# Minibinder design against a CopG family transcriptional regulator

Target, a CopG family transcriptional regulator from Actinomycetota (possibly one domain): MVRPTSLRLPDPVKDRLDRRAASGHEKPSSLAVRLIDEGLRMDDHPGVSFHDSAAHGRVACLAGGPDVAEVIDVLTGLDAQGEDRIVETATWFGIHPSRVRAAMGYYAAFRDEIDLQIHLRRREAAELRGRYEVEQALLE

Starting minibinder, 89 residues: RIEELDEDDKETLRAALNLLKELEEKPPEEKIVSLSKIFDLLTSIGPKRFFKFKQAFHDYASSSSSSSSESLRFFIFALAEFIEKVLEE

Modelled complex:
């Protein structure tokens, strides 16, 4: 359900929005909605940012660090439990444990989003492995 | 704690090695996309063996002063050599 909102943008802001929308081949209104949503999420989740991943599209990340999906994927794959699991994940990425906790907070709020990202990354990995296996079987 | 490689893990490493060798002649933007996918593949082995390489890749990808295509080529070569040594165990 969409509720309309009208915004009066200062000329410099409108110009930047239009230029960015044009370069990304998207409507200015769609870009504005996304930027507002991301900004609100960043307010709720300090240390989380958003970027365009070459392989995975627009995804949440730790600012200057790994994607949230990467952090959660590693975290859930470790045998360690409790605090040790957080510390091991932090060591894996070379980040402070508080940043792992920030990713966990984002995950708790947007579980379906991150679960889908993890699923797609794992599926692509399995496809790469399967392609390699078929190619090697042809050389026997 | 200590990573032990089974034959499934070794086959994953061989797949990753083959992909890295195919990548050597590709342009930098294609290398970055493919390296992301290769690290997704390597996640199935366990996180610790490739910790330093993954950290270096994240540092490269997050820096606006990212290294030249030659630095990326050396990274790919070093990762491939590391995988070869792990497979020789």
């Amino acid at each position: 359900m969409v509720r309309p909102t009208s915004l009066r943008l200062p000329d410099p802001v409108k110009d930047r929005l239009d230029r960015r929308a044009a370069s990304g081949h998207e409507k200015p209104s769609s870009l504005a909605v996304r930027l507002i949503d991301e900004g609100l999420r960043m307010d709720d989740h300090p240390g989380v940012s958003f970027h365009d991943s070459a392989a995975h599209g627009r995804v949440a990340c730790l600012a200057g660090g790994p994607d949230v999906a990467e952090v959660i994927d590693v975290l859930t794959g470790l045998d360690a439990q409790g605090e040790d699991r957080i510390v091991e994940t932090a060591t894996w990425f070379g980040i402070h444990p508080s940043r792992v906790r920030a990713a966990m907070g984002y995950y708790a709020a947007f579980r379906d989003e991150i679960d889908l990202q993890i699923h797609l990354r794992r599926r692509e990995a399995a496809e790469l492995r399967g392609r390699y296996e078929v190619e090697q079987a042809l050389l026997e | 704690r200590i990573e032990e490689l089974d034959e499934d893990d070794k086959e994953t490493l061989r797949a990753a090695l083959n992909l890295l060798k195919e990548l050597e002649e590709k342009p930098p933007e294609e290398k970055i996309v493919s390296l992301s996918k290769i690290f997704d593949l390597l996640t199935s082995i366990g996180p610790k063996r490739f910790f330093k390489f993954k950290q270096a890749f994240h540092d490269y990808a997050s820096s606006s002063s990212s290294s030249s295509s030659e630095s990326l080529r050396f990274f790919i070569f070093a990762l491939a050599e590391f995988i070869e040594k792990v497979l020789e165990e």

The site is largely helical. Binder helix 1 lies along target Leu128, Arg129 and Tyr132. Helix 2 spans the target's Ala54 to His56 stretch and its Arg121, Glu124 and Ala125, while helix 3 meets target Glu70, Trp92 and Phe93.

Every complex here is a computed model, so structures and binding outcomes are predictions rather than measurements. Mutations are always in the binder, and each design is built on and compared with the best so far, the incumbent.

## Design 1

With p.Arg14Ala, predicted affinity falls sharply. Binder Arg14 rests against target Tyr132, whereas the alanine variant cannot be placed reliably on the target. A methyl group is probably too short to cover the aromatic ring.

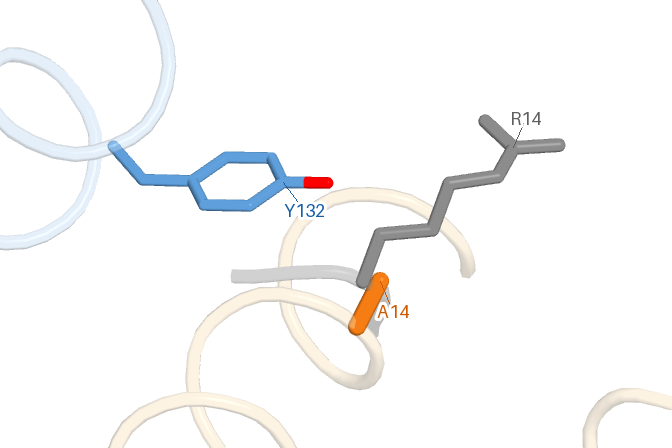
The p.Arg14Ala variant overlaid on the earlier pose near target Tyr132, with the old side chain gray, the new one orange and the target blue. Here and below, any dashes link polar atoms that lie close in one sampled model; the description keeps to bonds found in a majority of the models.

## Design 2

The mutation p.Arg14Lys leaves predicted affinity about the same, and the incumbent stays. Lysine lies against target Tyr132 as arginine does. Together with the alanine result, this suggests that a long, positively charged side chain suffices, with no special need for a guanidinium group.

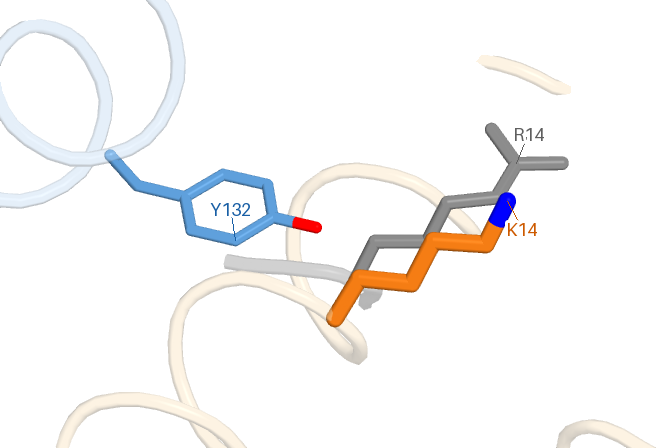
The p.Arg14Lys mutation beside target Tyr132.

## Design 3

Introducing p.Val33Met makes little difference to predicted binding, so valine is retained. Both side chains meet target loop residues Ala54 and Ala55, and the longer methionine finds no new partner. Elsewhere, binder Ala15 loses contact with target Arg129.

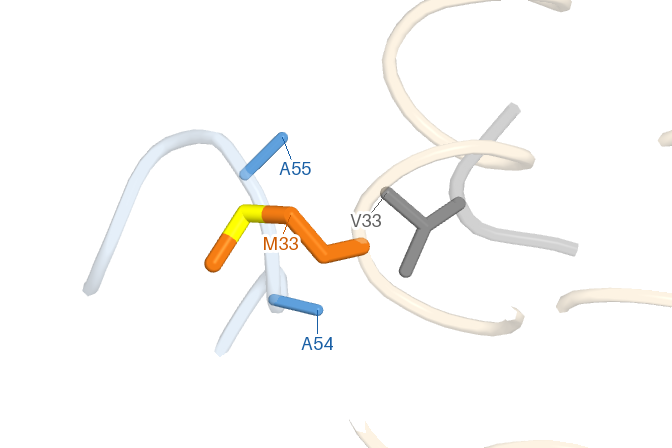
The p.Val33Met mutation beside target Ala54 and Ala55.

## Design 4

Together, p.Arg1Tyr, p.Ala15Gln and p.Phe51Trp are predicted to diminish binding greatly. In the incumbent, Arg1 has no stable partner, Ala15 sits against target Arg129 and Tyr132, and Phe51 meets target Trp92 and Phe93. The variant has no dependable binding geometry. Larger side chains at 15 or 51 may crowd the interface, but their effects cannot be separated.

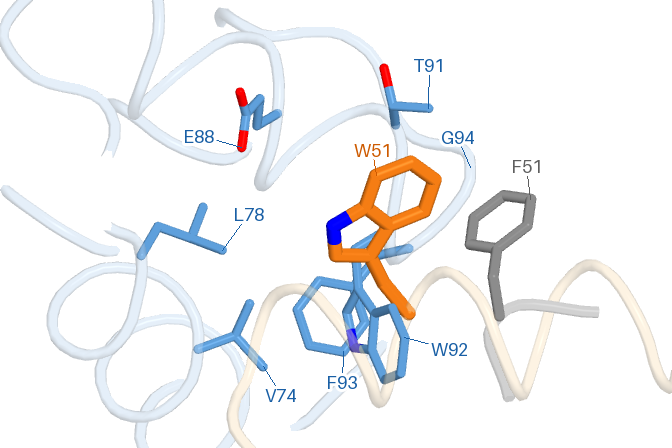
The p.Phe51Trp mutation overlaid on the earlier pose, near target Thr91, Trp92 and Phe93.

## Design 5

Combining p.Glu11Thr, p.Ala15Gln and p.Lys54Val decreases predicted affinity steeply. Binder Glu11 and Ala15 normally contact target Arg129 and Tyr132, while binder Lys54 forms a salt bridge with target Glu70 and leans on Trp92. Again, no convincing complex emerges. Gln15 is a suspect because design 4 shares it, although removing the salt bridge could also be costly.

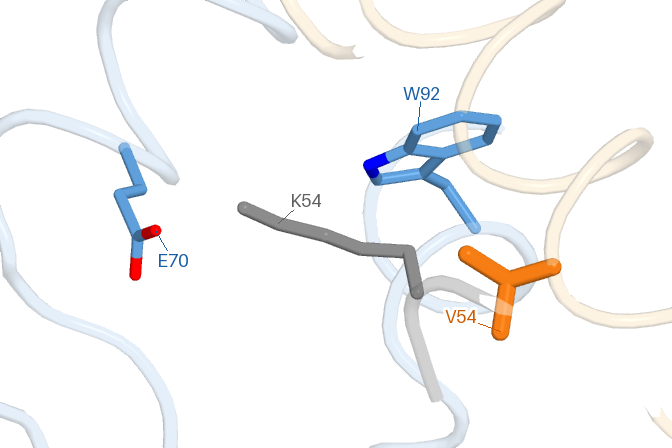
The p.Lys54Val mutation overlaid on the earlier pose, near target Glu70 and Trp92.

## Design 6

The set p.Glu11Leu, p.Thr43Asn and p.Phe51Leu is predicted to boost binding, and all three pass into the new incumbent. Binder Leu11 keeps the contact with target Tyr132 and exchanges Arg129 for Glu133. Binder position 43 goes from grazing target Asp73 to grazing Glu70 and Trp92. Binder Leu51 only brushes target Phe93 and Gly94, where phenylalanine lay against Trp92 and Phe93.

Binder Asp8 also loses its backbone hydrogen bond with target Arg129. A hydrophobic leucine beside the tyrosine ring may help, but the contacts do not clearly explain the gain, and no single mutation can be credited.

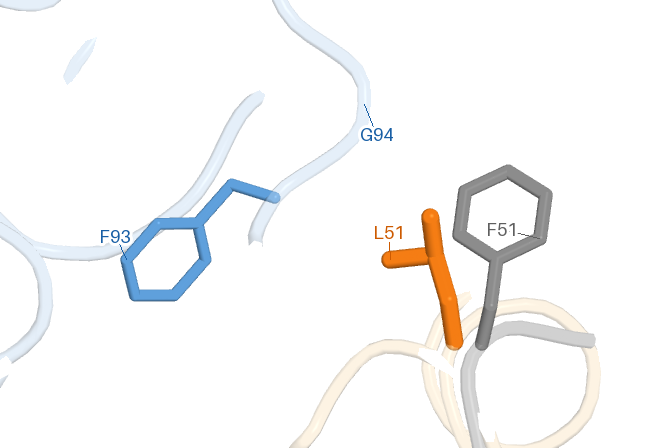
The p.Phe51Leu mutation near target Phe93 and Gly94, with the old binder overlaid on the new pose.

## Design 7

With p.Asp40Asn, predicted affinity rises, making this the incumbent. Binder Asp40 has a hydrogen bond to target His56 and a salt bridge with Arg121, but sits near the target's acidic Glu70 and Glu124. Asparagine stays against His56 and Arg121 while hydrogen bonding to the Arg121 backbone and to Glu124.

The neutral amide probably turns a repelling neighbor into a partner. That apparently outweighs losing both the aspartate's salt bridge and the one between binder Lys37 and target Glu124.

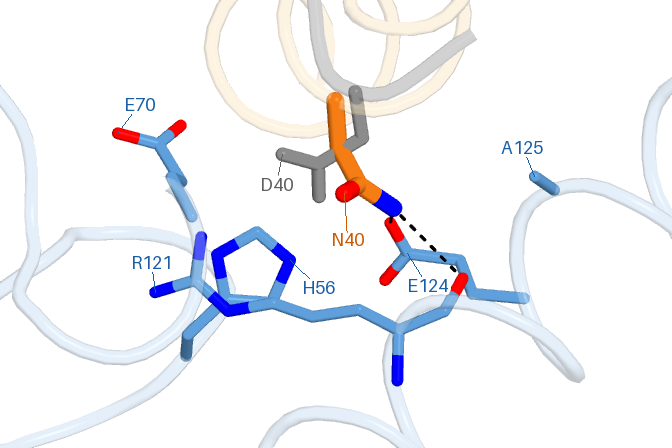
The p.Asp40Asn mutation among target His56, Glu70, Arg121 and Glu124.

## Design 8

After p.Leu11Phe, p.Leu19Phe and p.Glu22Tyr, predicted affinity falls far below the incumbent's. Binder Phe11 adds contact with target Arg129, and Phe19 reaches beyond target Leu128 to Arg131 and Tyr132. Binder Tyr22 gives up glutamate's salt bridge with target Arg131 and only skims Glu135.

The binder also shifts: its Lys37 leaves target Ala55, and its Asn40 loses target His56 and the bond to the Arg121 backbone. Added bulk on helix 1 seems to gain local contact at the expense of helix 2.

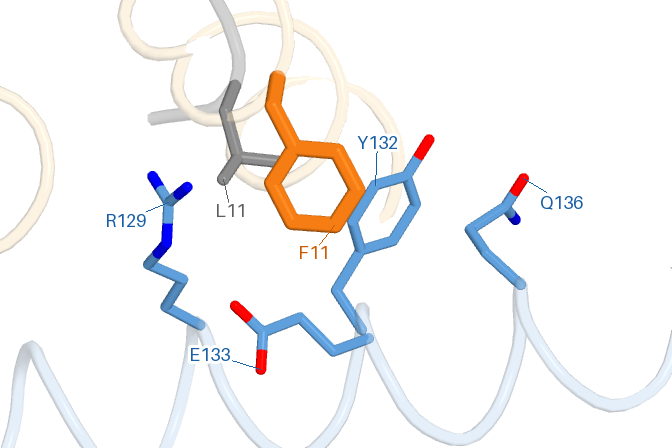
The p.Leu11Phe mutation near target Arg129, Tyr132 and Glu133.

## Design 9

The mutation p.Glu22Asp leaves predicted affinity essentially level and is not kept. Binder Glu22 pairs with target Arg131 but lies near the like charge of Glu135, and the shorter aspartate engages neither. The lost attraction and repulsion may roughly cancel.

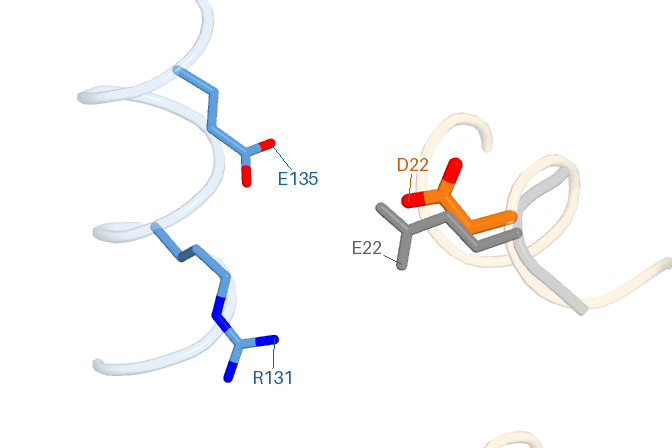
The p.Glu22Asp mutation near target Arg131 and Glu135.

## Design 10

For p.Lys37Ser, p.Pro47Phe and p.Leu51Glu, the prediction is a large decrease in affinity. In the incumbent, Lys37 lies along target Ala55 and Glu124, Pro47 meets target Trp92, and Leu51 lightly touches target Phe93 and Gly94. The variant finds no trustworthy placement. A shorter side chain at 37, bulk at 47 and charge beside an aromatic patch could each contribute.

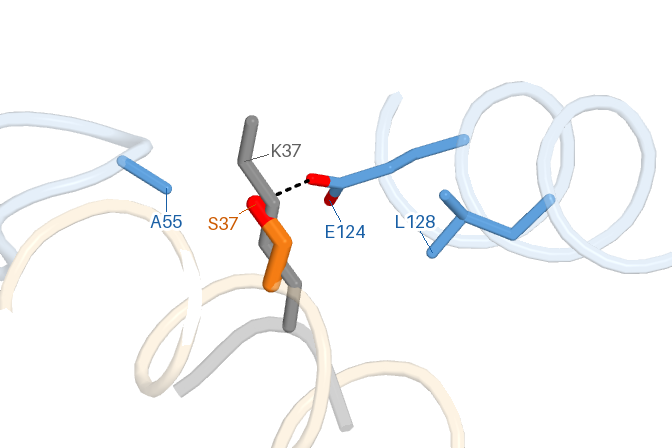
The p.Lys37Ser mutation near target Ala55, Glu124 and Leu128.

## Design 11

With p.His58Arg, predicted affinity increases, and the design becomes the incumbent. Binder His58 merely grazes target Gly64. Arginine lies against target His51, hydrogen bonds to it and to the Gly65 backbone, and forms a salt bridge with Asp67. Its length and charged, hydrogen-donating tip likely suit a polar patch that histidine cannot reach.

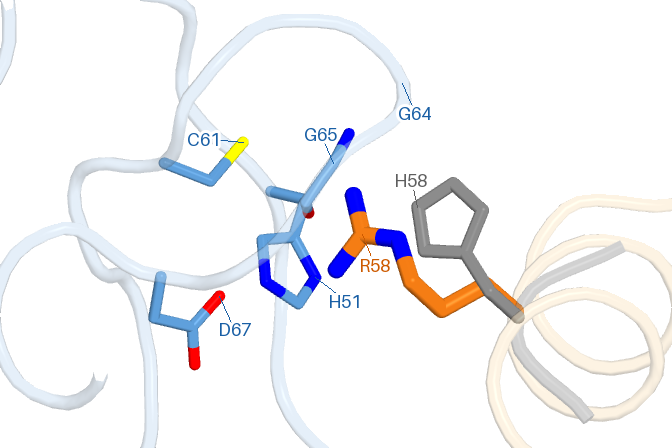
The p.His58Arg mutation among target His51, Gly64, Gly65 and Asp67.

## Design 12

The combination of p.Asp8Glu, p.Val33Ile and p.Leu41Ile is predicted to diminish binding severely. Binder position 8 has no lasting contact either way, and Ile33 retains target Ala54 and Ala55. Binder Leu41 touches target Ala125, Leu128 and Arg129; isoleucine loses Arg129, which binder Thr12 now contacts. Branching near the backbone may fit poorly at 41, but these modest changes do not fully explain so large a loss.

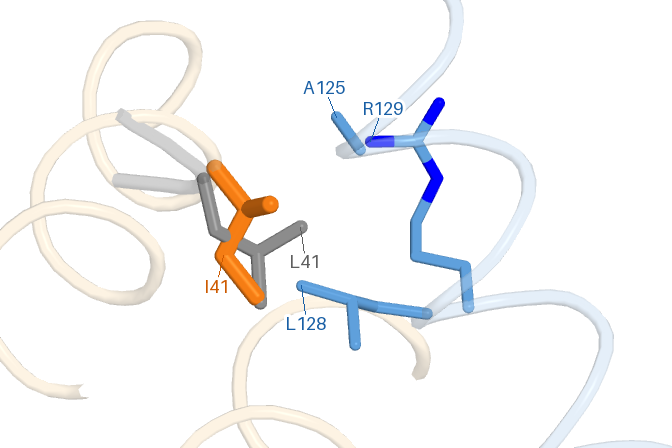
The p.Leu41Ile mutation beside target Ala125, Leu128 and Arg129.

## Design 13

When p.Leu11Phe, p.Asn18Arg and p.Leu51Asp are combined, predicted affinity falls steeply. Binder Phe11 adds target Arg129 and Gln136, and Arg18 keeps asparagine's contact with target Tyr132. Binder Asp51 scarcely reaches target Phe93, against which the incumbent's Leu51 now sits.

Binder Asn43 loses a backbone hydrogen bond with target Trp92, and binder Leu41 parts from target Arg129. A new hydrogen bond from binder Thr12 to that arginine does not compensate, nor does separating binder Glu22 from target Glu135. Either Asp51 or Phe11, shared with design 8, is a plausible cause.

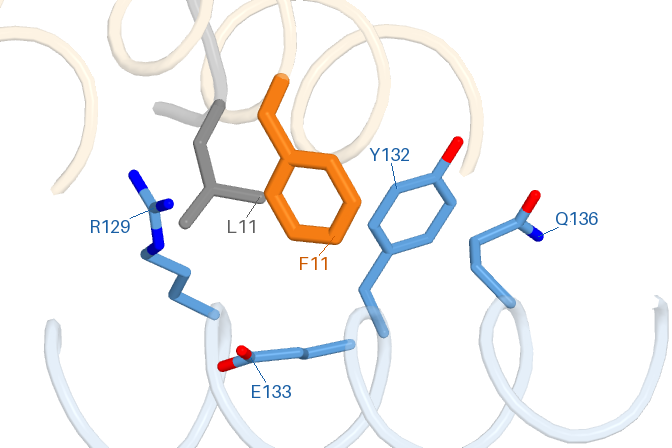
The p.Leu11Phe mutation near target Arg129, Tyr132, Glu133 and Gln136.

## Design 14

On its own, p.Leu51His decreases predicted affinity. Histidine makes only glancing contact with target Phe93, and binder Asn43 again loses its backbone hydrogen bond with target Trp92. This isolated change suggests that the aromatic patch prefers leucine to a more polar neighbor.

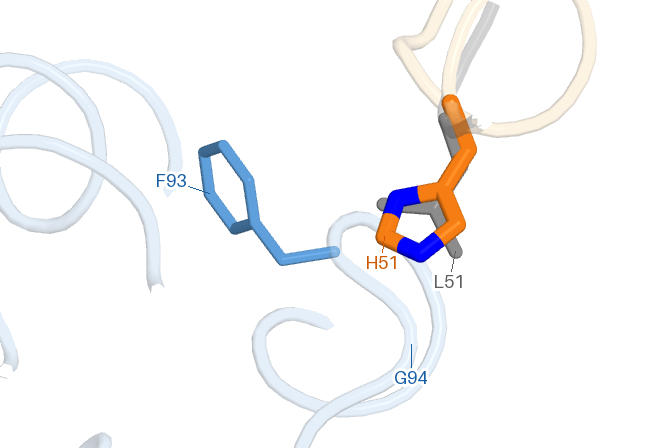
The p.Leu51His mutation beside target Phe93 and Gly94.

## Design 15

Applied together, p.Leu11Pro, p.Ser36Asp and p.Arg58Ala are predicted to diminish binding. Binder Pro11 keeps little contact with target Tyr132 and may strain helix 1, while Ala58 loses the network with target His51, Gly65 and Asp67.

Binder Asp36 preserves serine's hydrogen bond to target Ser53 and adds bonds to the Ala54 and Ala55 backbone, and binder Asn43 gains one to target Glu70. Any benefit from these appears to be outweighed.

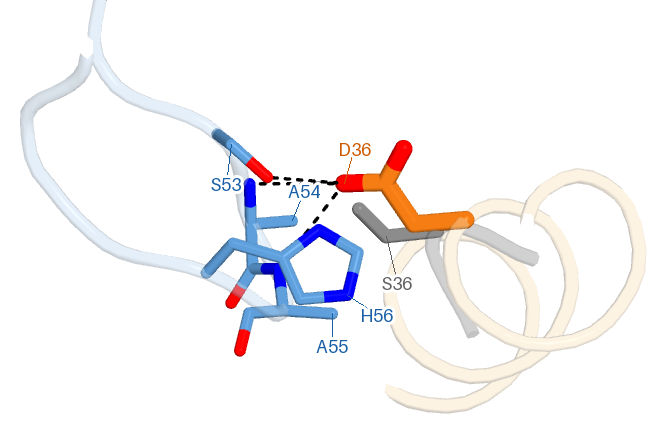
The p.Ser36Asp mutation beside target Ser53, Ala54 and Ala55.

## Design 16

With p.Leu19Val, p.Asn40His and p.Leu41Met, predicted affinity decreases greatly. Binder Val19 loosens the contact with target Leu128. Binder His40 still meets target Arg121 but lacks asparagine's hydrogen bonds and its contact with target His56. Binder Met41 loses target Arg129, which binder Leu11 picks up. All three mutated positions give something up, so the cost may be shared.

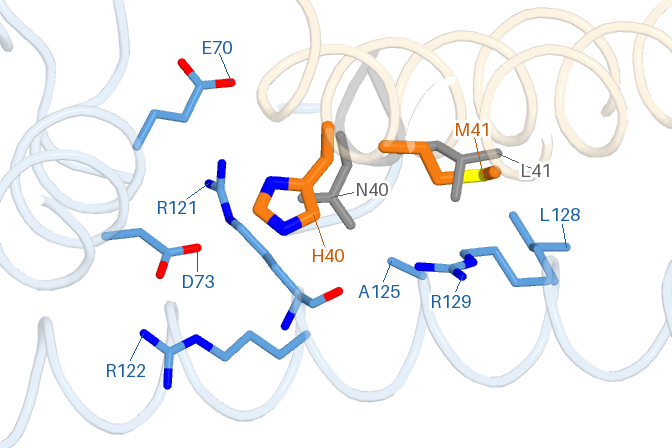
The p.Asn40His and p.Leu41Met mutations near target Glu70, Arg121, Ala125, Leu128 and Arg129.

## Design 17

Following p.Arg73Asp, predicted affinity falls. Neither side chain at this position on binder helix 4 consistently touches the target, and binder Asn43 even gains a hydrogen bond to target Glu70. The contacts do not explain the result; the charge reversal may act indirectly.

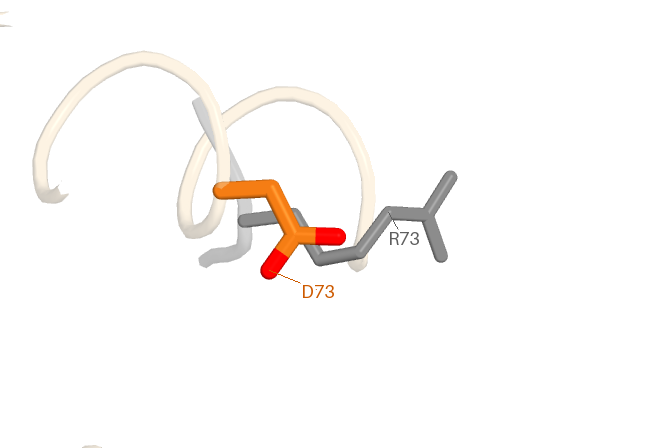
The p.Arg73Asp mutation, with no target residue near enough to draw.

## Design 18

The mutation p.Leu41Lys is predicted to diminish binding drastically. Binder Leu41 nestles against target Ala125, Leu128 and Arg129, and the lysine variant yields no reliable complex. Placing a positive charge on this largely nonpolar surface, next to an arginine, is probably costly.

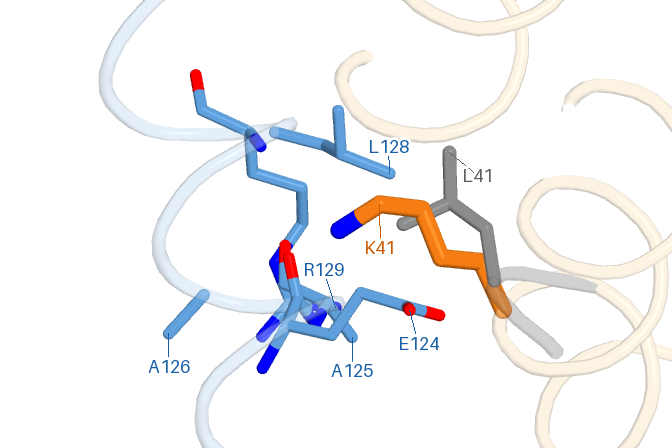
The p.Leu41Lys variant overlaid on the earlier pose, near target Ala125, Leu128 and Arg129.

## The final incumbent

Design 11 is the best overall, carrying p.Glu11Leu, p.Asp40Asn, p.Thr43Asn, p.Phe51Leu and p.His58Arg. Its predicted binding is far better than the starting design's, and its interface is modelled with confidence.

Final sequence: RIEELDEDDKLTLRAALNLLKELEEKPPEEKIVSLSKIFNLLNSIGPKRFLKFKQAFRDYASSSSSSSSESLRFFIFALAEFIEKVLEE

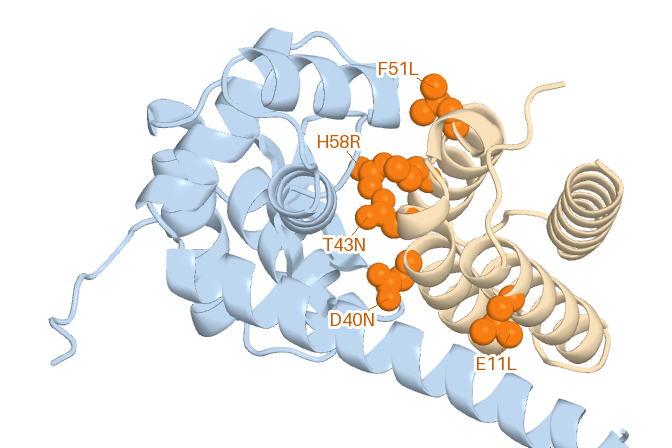
The final complex, with the target pale blue, the binder pale orange and side chains that differ from the start as orange spheres.

## What this target wants from a binder

On binder helix 1, the predictions favor covering target Tyr132 with arginine or lysine at 14. Leu11, Ala15 and Leu19 complete this face, though their support comes only from combined mutations. Position 22 accepts either acidic residue.

On helix 2, they favor a neutral amide at 40 to hydrogen bond with target Arg121 and Glu124, and leucine at 41 against target Ala125, Leu128 and Arg129. Position 33 tolerates valine or methionine. On helix 3, they favor leucine at 51 beside target Phe93 and arginine at 58 reaching target His51, Gly65 and Asp67. The best design also keeps binder Pro47 against target Trp92 and binder Lys54 paired with target Glu70.

The predictions argue against alanine at binder position 14, aspartate at 40 or 73, lysine at 41 and polar residues at 51. Less certainly, they disfavor added bulk along helix 1, where extra local contact can accompany a poorer fit overall.